Researcher: A phenylalanine on one of the target's helices sits amid this site, with leucines and glutamates nearby. The target is a putative transcriptional regulator: MQADKWFSNLKRIRKDAHLTQEELAKCVGVRRETISQLEAGKGNPSLLTVLKIAEFLETPVDELFKLAD

The starting binder is a nanobody: QVQLQESGGGLVQAGGSLRLSCTTSGFIARNSYTSWFRQAPGEEREFVGEILADFGITRYADSVKGRFTISRDNAKNTFYLQMNSLKTEDTAVYYCARSRSIRGTLGVASSSGPWGQGTQVTVSS

Co-folded model of the target and the binder:
């Protein structure tokens, strides 16, 4: 069984940090649309992008994103 | 440990301008805020605004929006509060603080962050 979907907590965590999608994108060096897609559980971001978001938001990757069951 | 020192306060007529400085002696993480607060006599300390310095992201209390601007110098150890169109209601002691990490509560100074002595701003009519 292969998991092709994932759940994102990024929107909640970004809002707890009081950042807009545009602001978070600026802080981690991506386009706003990349943040929007990640919040919707879509996209295929590079590992580097995921690590930058996790480091910046002081949040482990597995808190930000989870595989859907 | 970060040391904070406010300066630039004084007496100014209503409608005037004043720039406050906040000098820090330590490293400031890219994802933490520096904030300005003020306290008028007999009142609680009030959030004025904050900056996420490396990215120029700022937020302001409604009472000062459009009149006050927070910025950082190129040497990255001084923050400014530019106050324009000053009103008598802006009279207070102004403080800077290392406020919150990126995940901290907006408008709340760090519980372990020290308050400086502040700088008095007096706006006369």
């Amino acid at each position: 069984m292969q998991a092709d979907k994932w759940f994102s907590n990024l929107k909640r965590i970004r809002k707890d940090a009081h950042l807009t999608q545009e602001e978070l994108a600026k802080c981690v060096g991506v386009r706003r649309e990349t943040i929007s897609q990640l919040e919707a559980g879509k996209g295929n971001p590079s590992l580097l992008t995921v690590l930058k978001i996790a480091e910046f938001l002081e949040t482990p990757v597995d808190e930000l994103f989870k595989l859907a069951d | 440990q970060v040391q904070l020192q406010e300066s630039g306060g004084g007496l100014v007529q209503a409608g005037g301008s004043l720039r406050l400085s906040c000098t820090t002696s330590g490293f400031i993480a890219r994802n933490s805020y520096t904030s300005w607060f003020r306290q008028a006599p007999g009142e609680e300390r009030e959030f004025v605004g904050e900056i996420l310095a490396d990215f120029g992201i700022t937020r302001y209390a409604d009472s000062v929006k459009g009149r006050f601007t927070i910025s950082r110098d190129n040497a990255k150890n001084t923050f400014y509060l530019q106050m324009n169109s000053l009103k008598t209601e802006d009279t207070a002691v102004y403080y800077c603080a290392r406020s919150r990490s990126i995940r901290g509560t907006l408008g709340v100074a760090s519980s372990s962050g020290p308050w400086g002595q502040g700088t008095q701003v007096t706006v006369s009519s």

How do they meet?

Modeller: Every structure and binding effect here is computed rather than measured. Numbering runs sequentially along each chain, without an antibody scheme.

All three binder loops reach the target's Phe56, through Asn31 in CDR1, Phe55 in CDR2 and Ile102 in CDR3. Around them, the binder's Ile57 and Arg59 meet target Glu23, its Arg59 and Leu106 meet target His18, and its Arg103 pairs with target Glu63.

Researcher: What does the first step, L52I in CDR2, do?

Modeller: It gives a predicted loss. Binder Leu52 only grazes target Cys27 and Phe56, yet with isoleucine the nanobody cannot be placed reliably. Branching nearer the backbone may fit badly, but such light contacts don't explain the result. The start remains the incumbent, the best design so far.

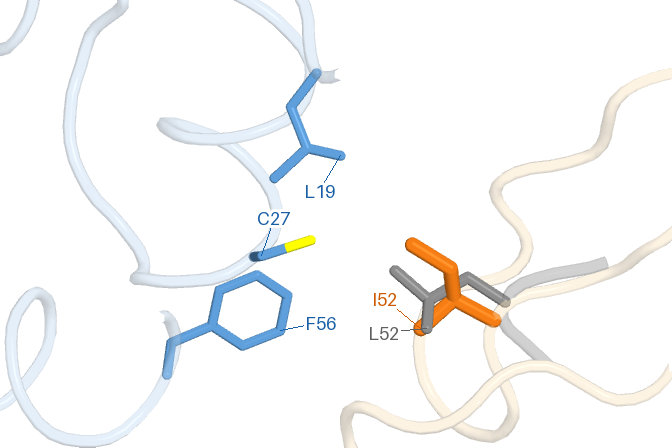
L52I is shown with target Leu19, Cys27 and Phe56, with the old side chain gray, the new one orange and target residues blue. Throughout, dashed lines are the polar contacts of just the one model drawn; only those that persist from model to model count as bonds in the text.

Researcher: And I102S, in CDR3?

Modeller: That variant is a poorer predicted binder. Ile102 rests against target Leu19, Phe56, Leu57 and Glu58, a largely hydrophobic patch, while the serine version has no dependable pose. A small polar side chain probably covers that surface poorly.

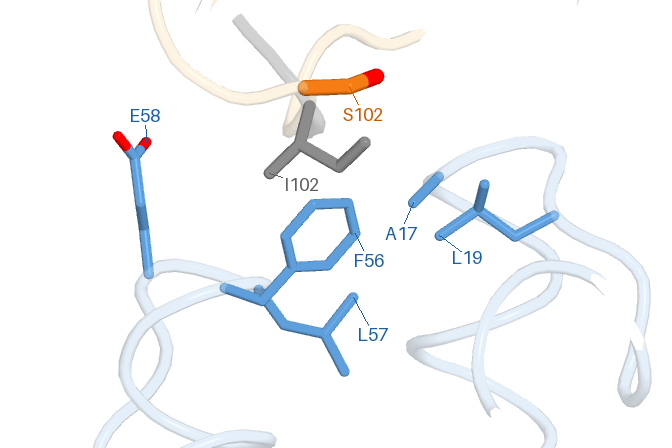
I102S is shown with target Ala17, Leu19, Phe56, Leu57 and Glu58.

Researcher: What about I102V?

Modeller: Predicted binding is about unchanged, so the incumbent stays. Valine keeps contact with target Phe56 and Leu57 but gives up Leu19 and Glu58, and binder Arg103 no longer sits near the like charge of target Arg12. A shorter branched hydrophobe apparently covers enough of the patch.

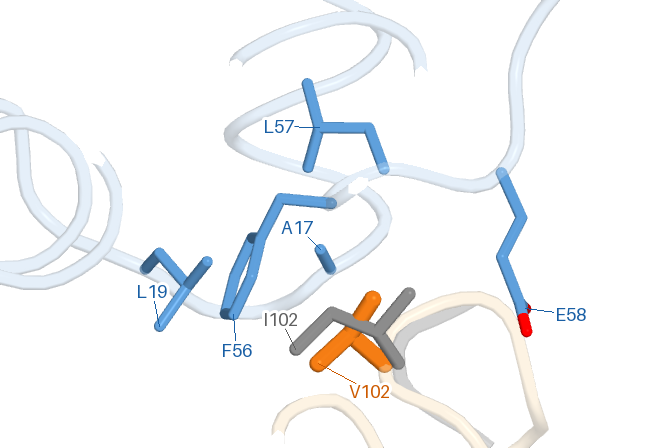
I102V appears beside target Ala17, Leu19, Phe56, Leu57 and Glu58.

Researcher: How does the neighboring replacement, R103K, fare?

Modeller: It is computed to be roughly neutral and is not kept. Arg103 touches target Leu57, hydrogen-bonds to Thr59 and forms a salt bridge with Glu63, though close to positive Arg12. Lysine instead lies against target Leu57 and Glu58 and bonds to the Glu58 backbone, while binder Leu106 loses target His18. The two arrangements may be a fair trade.

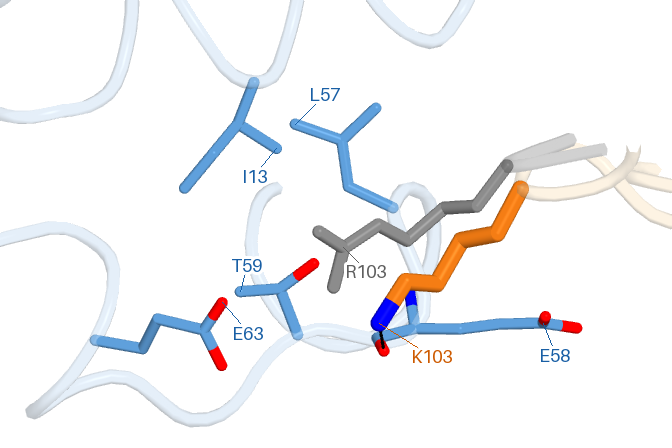
R103K is shown with target Ile13, Leu57, Glu58, Thr59 and Glu63.

Researcher: What happens with I102G?

Modeller: A predicted loss follows. Glycine has no side chain to lay against target Phe56 and Leu57 as isoleucine does, and it may also loosen the loop. No trustworthy pose emerges.

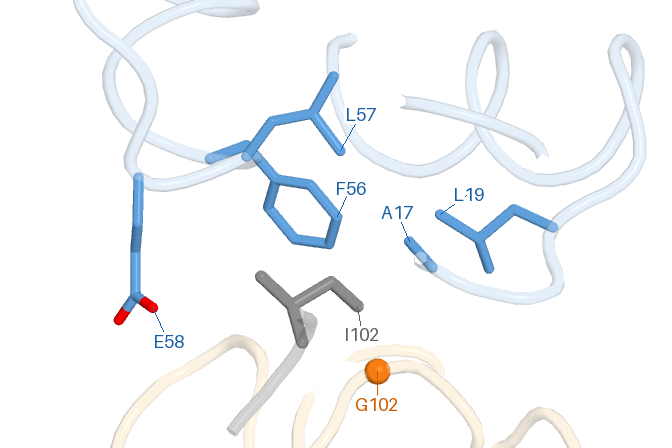
I102G, laid onto the earlier design's pose, appears with target Ala17, Leu19, Phe56, Leu57 and Glu58.

Researcher: Back in CDR2, what of L52Y?

Modeller: It is computed to be unfavorable. Leucine's light touch on target Cys27 and Phe56 gives way to an uncertain placement. Since both isoleucine and the bulkier tyrosine fall behind, leucine's particular shape may matter, perhaps for supporting its own loop.

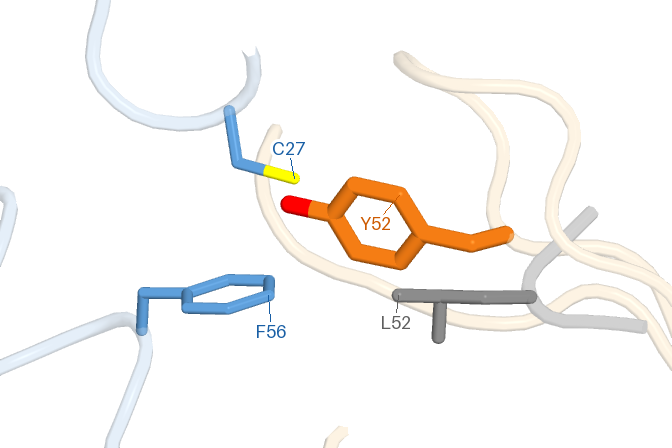
L52Y is shown beside target Cys27 and Phe56.

Researcher: And the replacement I102T?

Modeller: It makes a poorer predicted binder, with no reliable pose over the patch isoleucine covers. Threonine is shaped much like the tolerated valine, with a hydroxyl in place of a methyl. That comparison suggests the surface around target Phe56 and Leu57 disfavors polarity.

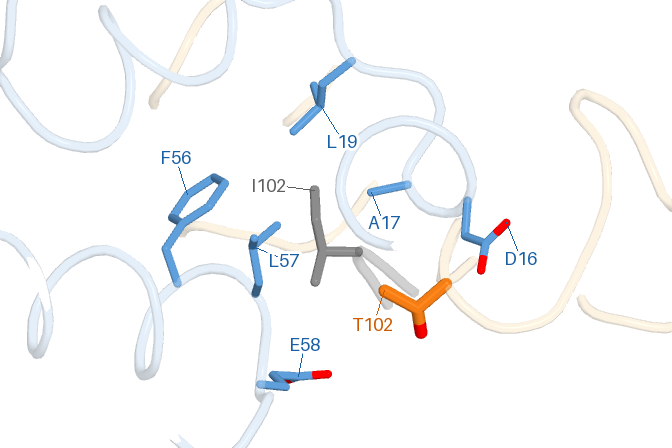
I102T, laid onto the earlier design's pose, appears with target Asp16, Ala17, Leu19, Phe56, Leu57 and Glu58.

Researcher: What do L52I and I57K do together in CDR2?

Modeller: The pair is a predicted loss. Binder Ile57 lies against target Glu23, where a lysine could in principle find an opposite charge, but the variant's pose is too uncertain to tell. L52I is already unfavorable alone, so lysine's share is unclear.

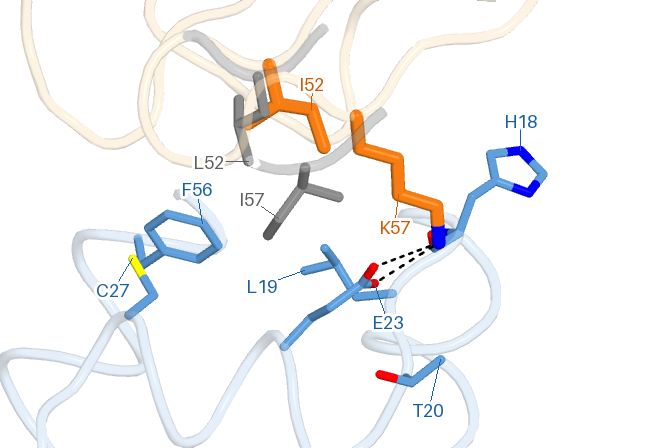
L52I and I57K are shown with target His18, Leu19, Thr20, Glu23, Cys27 and Phe56.

Researcher: And R59E in CDR2 with I102M?

Modeller: This step is computed to be unfavorable. Binder Arg59 leans on target His18, hydrogen-bonds to its backbone and forms a salt bridge with Glu23. Glutamate reverses that charge, while methionine puts a flexible, unbranched chain in isoleucine's place. Either could contribute, and the new contacts cannot be assigned with confidence.

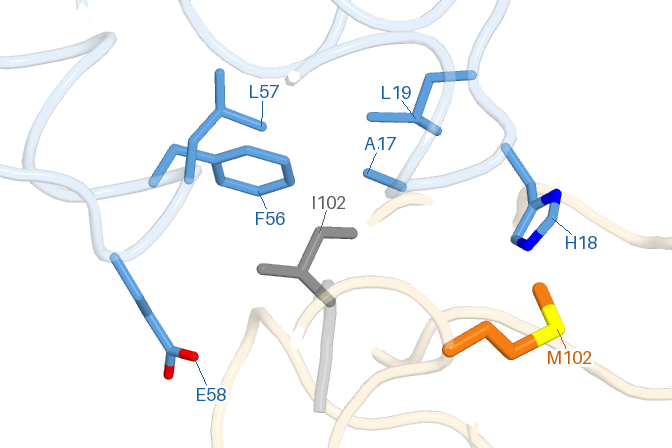
I102M, laid onto the earlier design's pose, appears with target Ala17, His18, Leu19, Phe56, Leu57 and Glu58.

Researcher: How about L106P, in CDR3?

Modeller: That is a predicted gain, and it becomes the incumbent. Proline sits against target His18 as leucine does. Binder Arg103 gains a hydrogen bond to the target's Glu58 backbone and moves clear of Arg12, but both it and binder Arg59 lose their salt bridges. That mixed exchange doesn't clearly explain the gain. Proline restricts the backbone, so it may steady CDR3 in a useful shape.

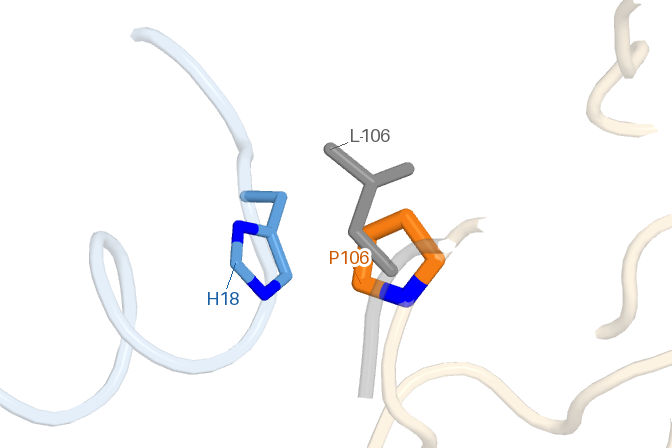
L106P is shown beside target His18.

Researcher: With Pro106 carried forward, what does S101Y do?

Modeller: The result is a poorer predicted binder. Ser101 in CDR3 just brushes target Glu58, and the tyrosine variant has no convincing pose. A large ring may crowd the loop beside binder Ile102.

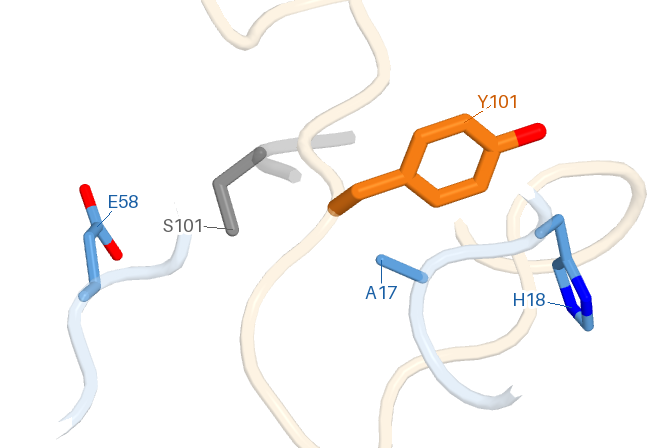
S101Y appears with target Ala17, His18 and Glu58.

Researcher: What about I102L combined with P106R?

Modeller: They bring a large predicted loss and no reliable placement. Leucine changes the shape offered to the target's hydrophobic patch, and arginine replaces the proline at target His18 with a long, charged chain. This step cannot separate those effects.

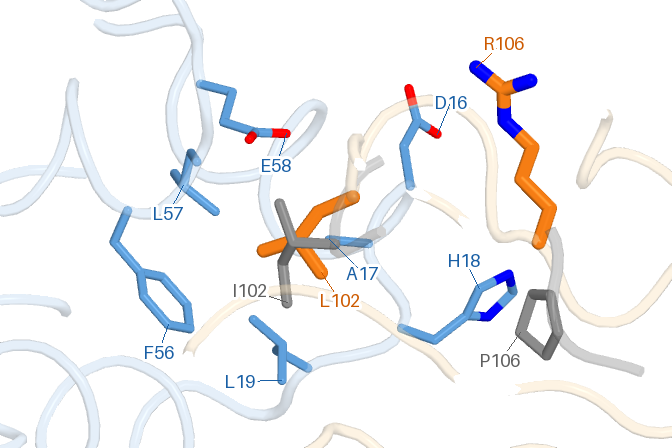
I102L and P106R are shown with target Asp16, Ala17, His18, Leu19, Phe56, Leu57 and Glu58.

Researcher: And I102F alone?

Modeller: It is computed to be strongly unfavorable. Isoleucine's fit against target Leu19, Phe56, Leu57 and Glu58 gives way to an unresolved pose. Hydrophobicity alone seems insufficient, and the rigid ring is probably too bulky here.

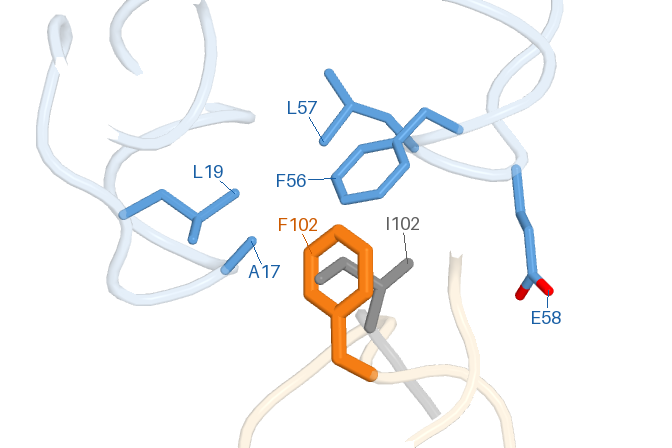
I102F appears beside target Ala17, Leu19, Phe56, Leu57 and Glu58.

Researcher: In CDR1, how do R30S and Y33W fare together?

Modeller: They make a better predicted binder, and both enter the incumbent. Beforehand, binder Arg30 hydrogen-bonds to the backbone of target Cys27 and rests on Phe56, whereas serine only skims Phe56. Binder Tyr33 grazes target Ala17 and Leu19, while tryptophan makes no lasting target contact.

Elsewhere, binder Arg59 and Arg103 regain their salt bridges to target Glu23 and Glu63, though Arg103 loses its bond to the Glu58 backbone. The benefit may therefore be indirect, and neither replacement can take the credit alone.

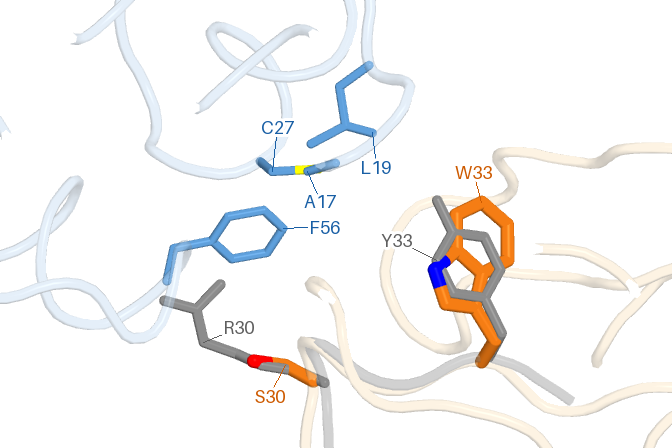
R30S and Y33W are shown with target Ala17, Leu19, Cys27 and Phe56.

Researcher: From that incumbent, what about R59S with I102G?

Modeller: The predicted loss is large, and the pose is uncertain. Serine lacks the reach and charge that arginine brings to target His18 and Glu23, and glycine leaves nothing to cover the hydrophobic patch. I102G alone is unfavorable in the starting design, but serine's contribution is not isolated.

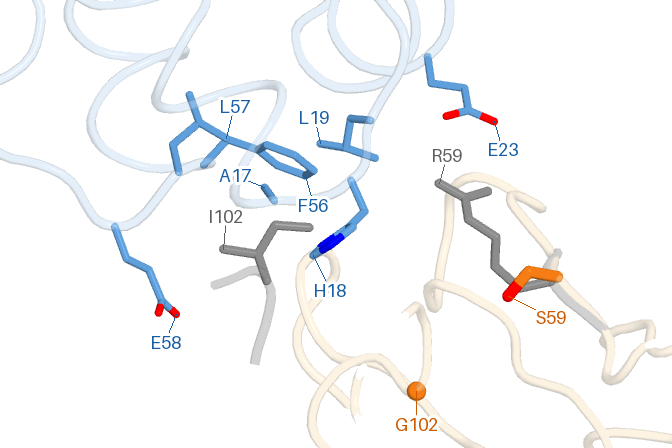
R59S and I102G, laid onto the earlier design's pose, appear with target Ala17, His18, Leu19, Glu23, Phe56, Leu57 and Glu58.

Researcher: What does R59E do by itself?

Modeller: It is computed to be unfavorable. Arginine's bond to the target's His18 backbone and its salt bridge with Glu23 disappear, leaving glutamate in faint contact with His18. Binder Ile102 also loses target Leu19. A negative charge plausibly suits this spot poorly because target Glu23 is negative too.

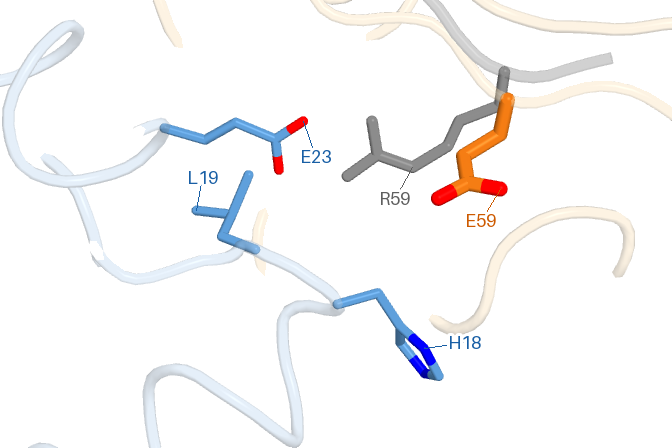
R59E is shown with target His18, Leu19 and Glu23.

Researcher: And I102S together with P106A?

Modeller: That variant is a far poorer predicted binder and cannot be placed with confidence. Serine again removes the hydrophobic side chain facing target Phe56 and Leu57. Alanine may relax the loop where proline meets target His18, although its own effect is unknown.

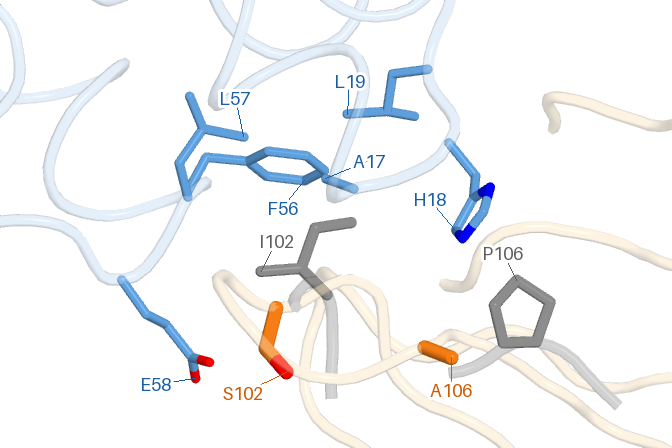
I102S and P106A appear with target Ala17, His18, Leu19, Phe56, Leu57 and Glu58.

Researcher: How does I102R fare?

Modeller: It gives a large predicted loss, with no credible pose. Arginine is long and charged, so it likely fits badly where isoleucine meets target Leu19, Phe56 and Leu57. Having the target's Glu58 nearby evidently does not compensate.

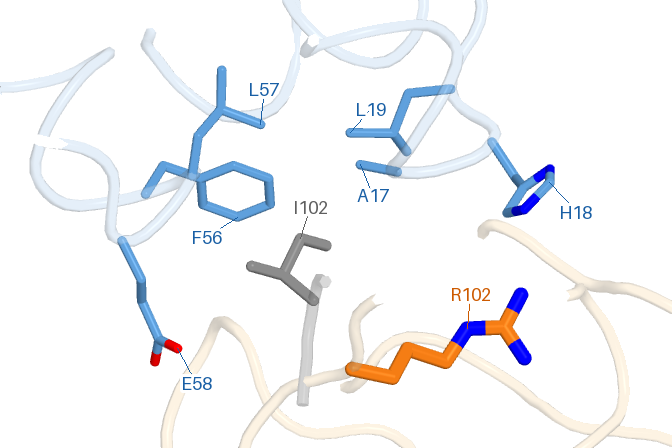
I102R is shown with target Ala17, His18, Leu19, Phe56, Leu57 and Glu58.

Researcher: What about S112Y, further along CDR3?

Modeller: It is a large predicted gain and joins the incumbent. Neither serine nor tyrosine keeps contact with the target. Elsewhere, binder Ser101 gains a hydrogen bond to target Glu58, while binder Arg59 loses its salt bridge with target Glu23 and binder Ile102 loses target Leu19. These contacts don't account for so large a change. Tyrosine might support the loop's shape from within the nanobody, but that is conjecture.

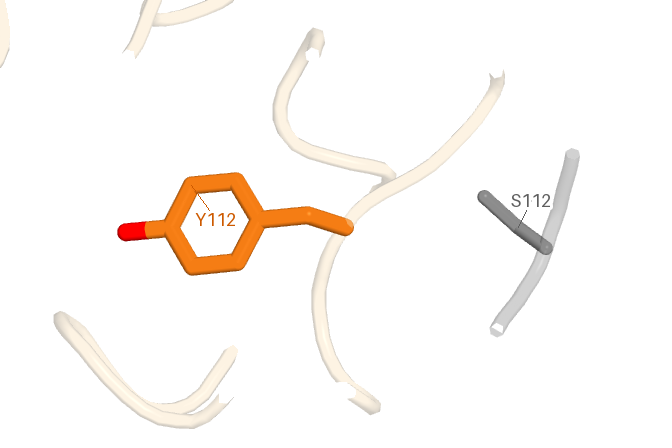
S112Y is shown with the old binder laid onto the new pose and no target residue close enough to draw.

Researcher: Which design is best overall?

Modeller: The one carrying R30S, Y33W, L106P and S112Y is a far better predicted binder than the start, with a moderately confident modelled interface. Its sequence is: QVQLQESGGGLVQAGGSLRLSCTTSGFIASNSWTSWFRQAPGEEREFVGEILADFGITRYADSVKGRFTISRDNAKNTFYLQMNSLKTEDTAVYYCARSRSIRGTPGVASSYGPWGQGTQVTVSS

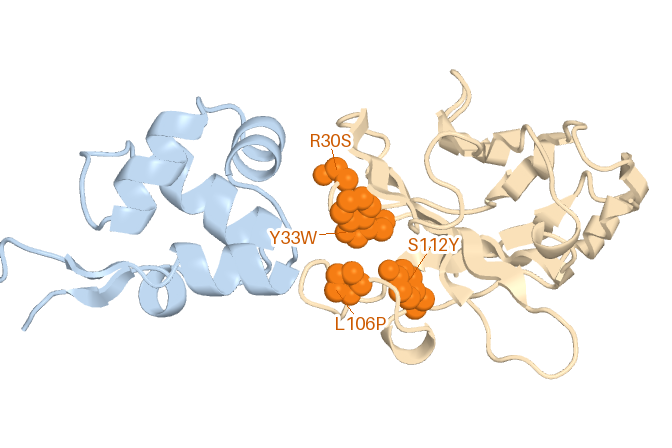
The whole final complex has the target in pale blue and the binder in pale orange, with side chains that differ from the start as orange spheres.

Researcher: So what does this target want from a binder?

Modeller: The predictions favor a compact, branched hydrophobe at binder position 102, isoleucine or valine, against target Phe56 and Leu57. Binder Asn31 and Phe55 also surround Phe56 and hydrogen-bond to the target, though no step varies them. Toward target His18 and Glu23, the predictions favor arginine at binder position 59, with Ile57 alongside. Position 103 accepts arginine or lysine, and a small Ser101 can hydrogen-bond to target Glu58.

They also favor binder Pro106 against target His18, Ser30 with Trp33 as a pair, and Tyr112. None of these adds a direct target contact, which suggests that how the loops are held matters as well.

The choices computed to be worth avoiding in the binder are glycine, polar, charged or bulky aromatic residues at 102, a negative charge at 59, tyrosine at 101, and isoleucine or tyrosine in place of Leu52.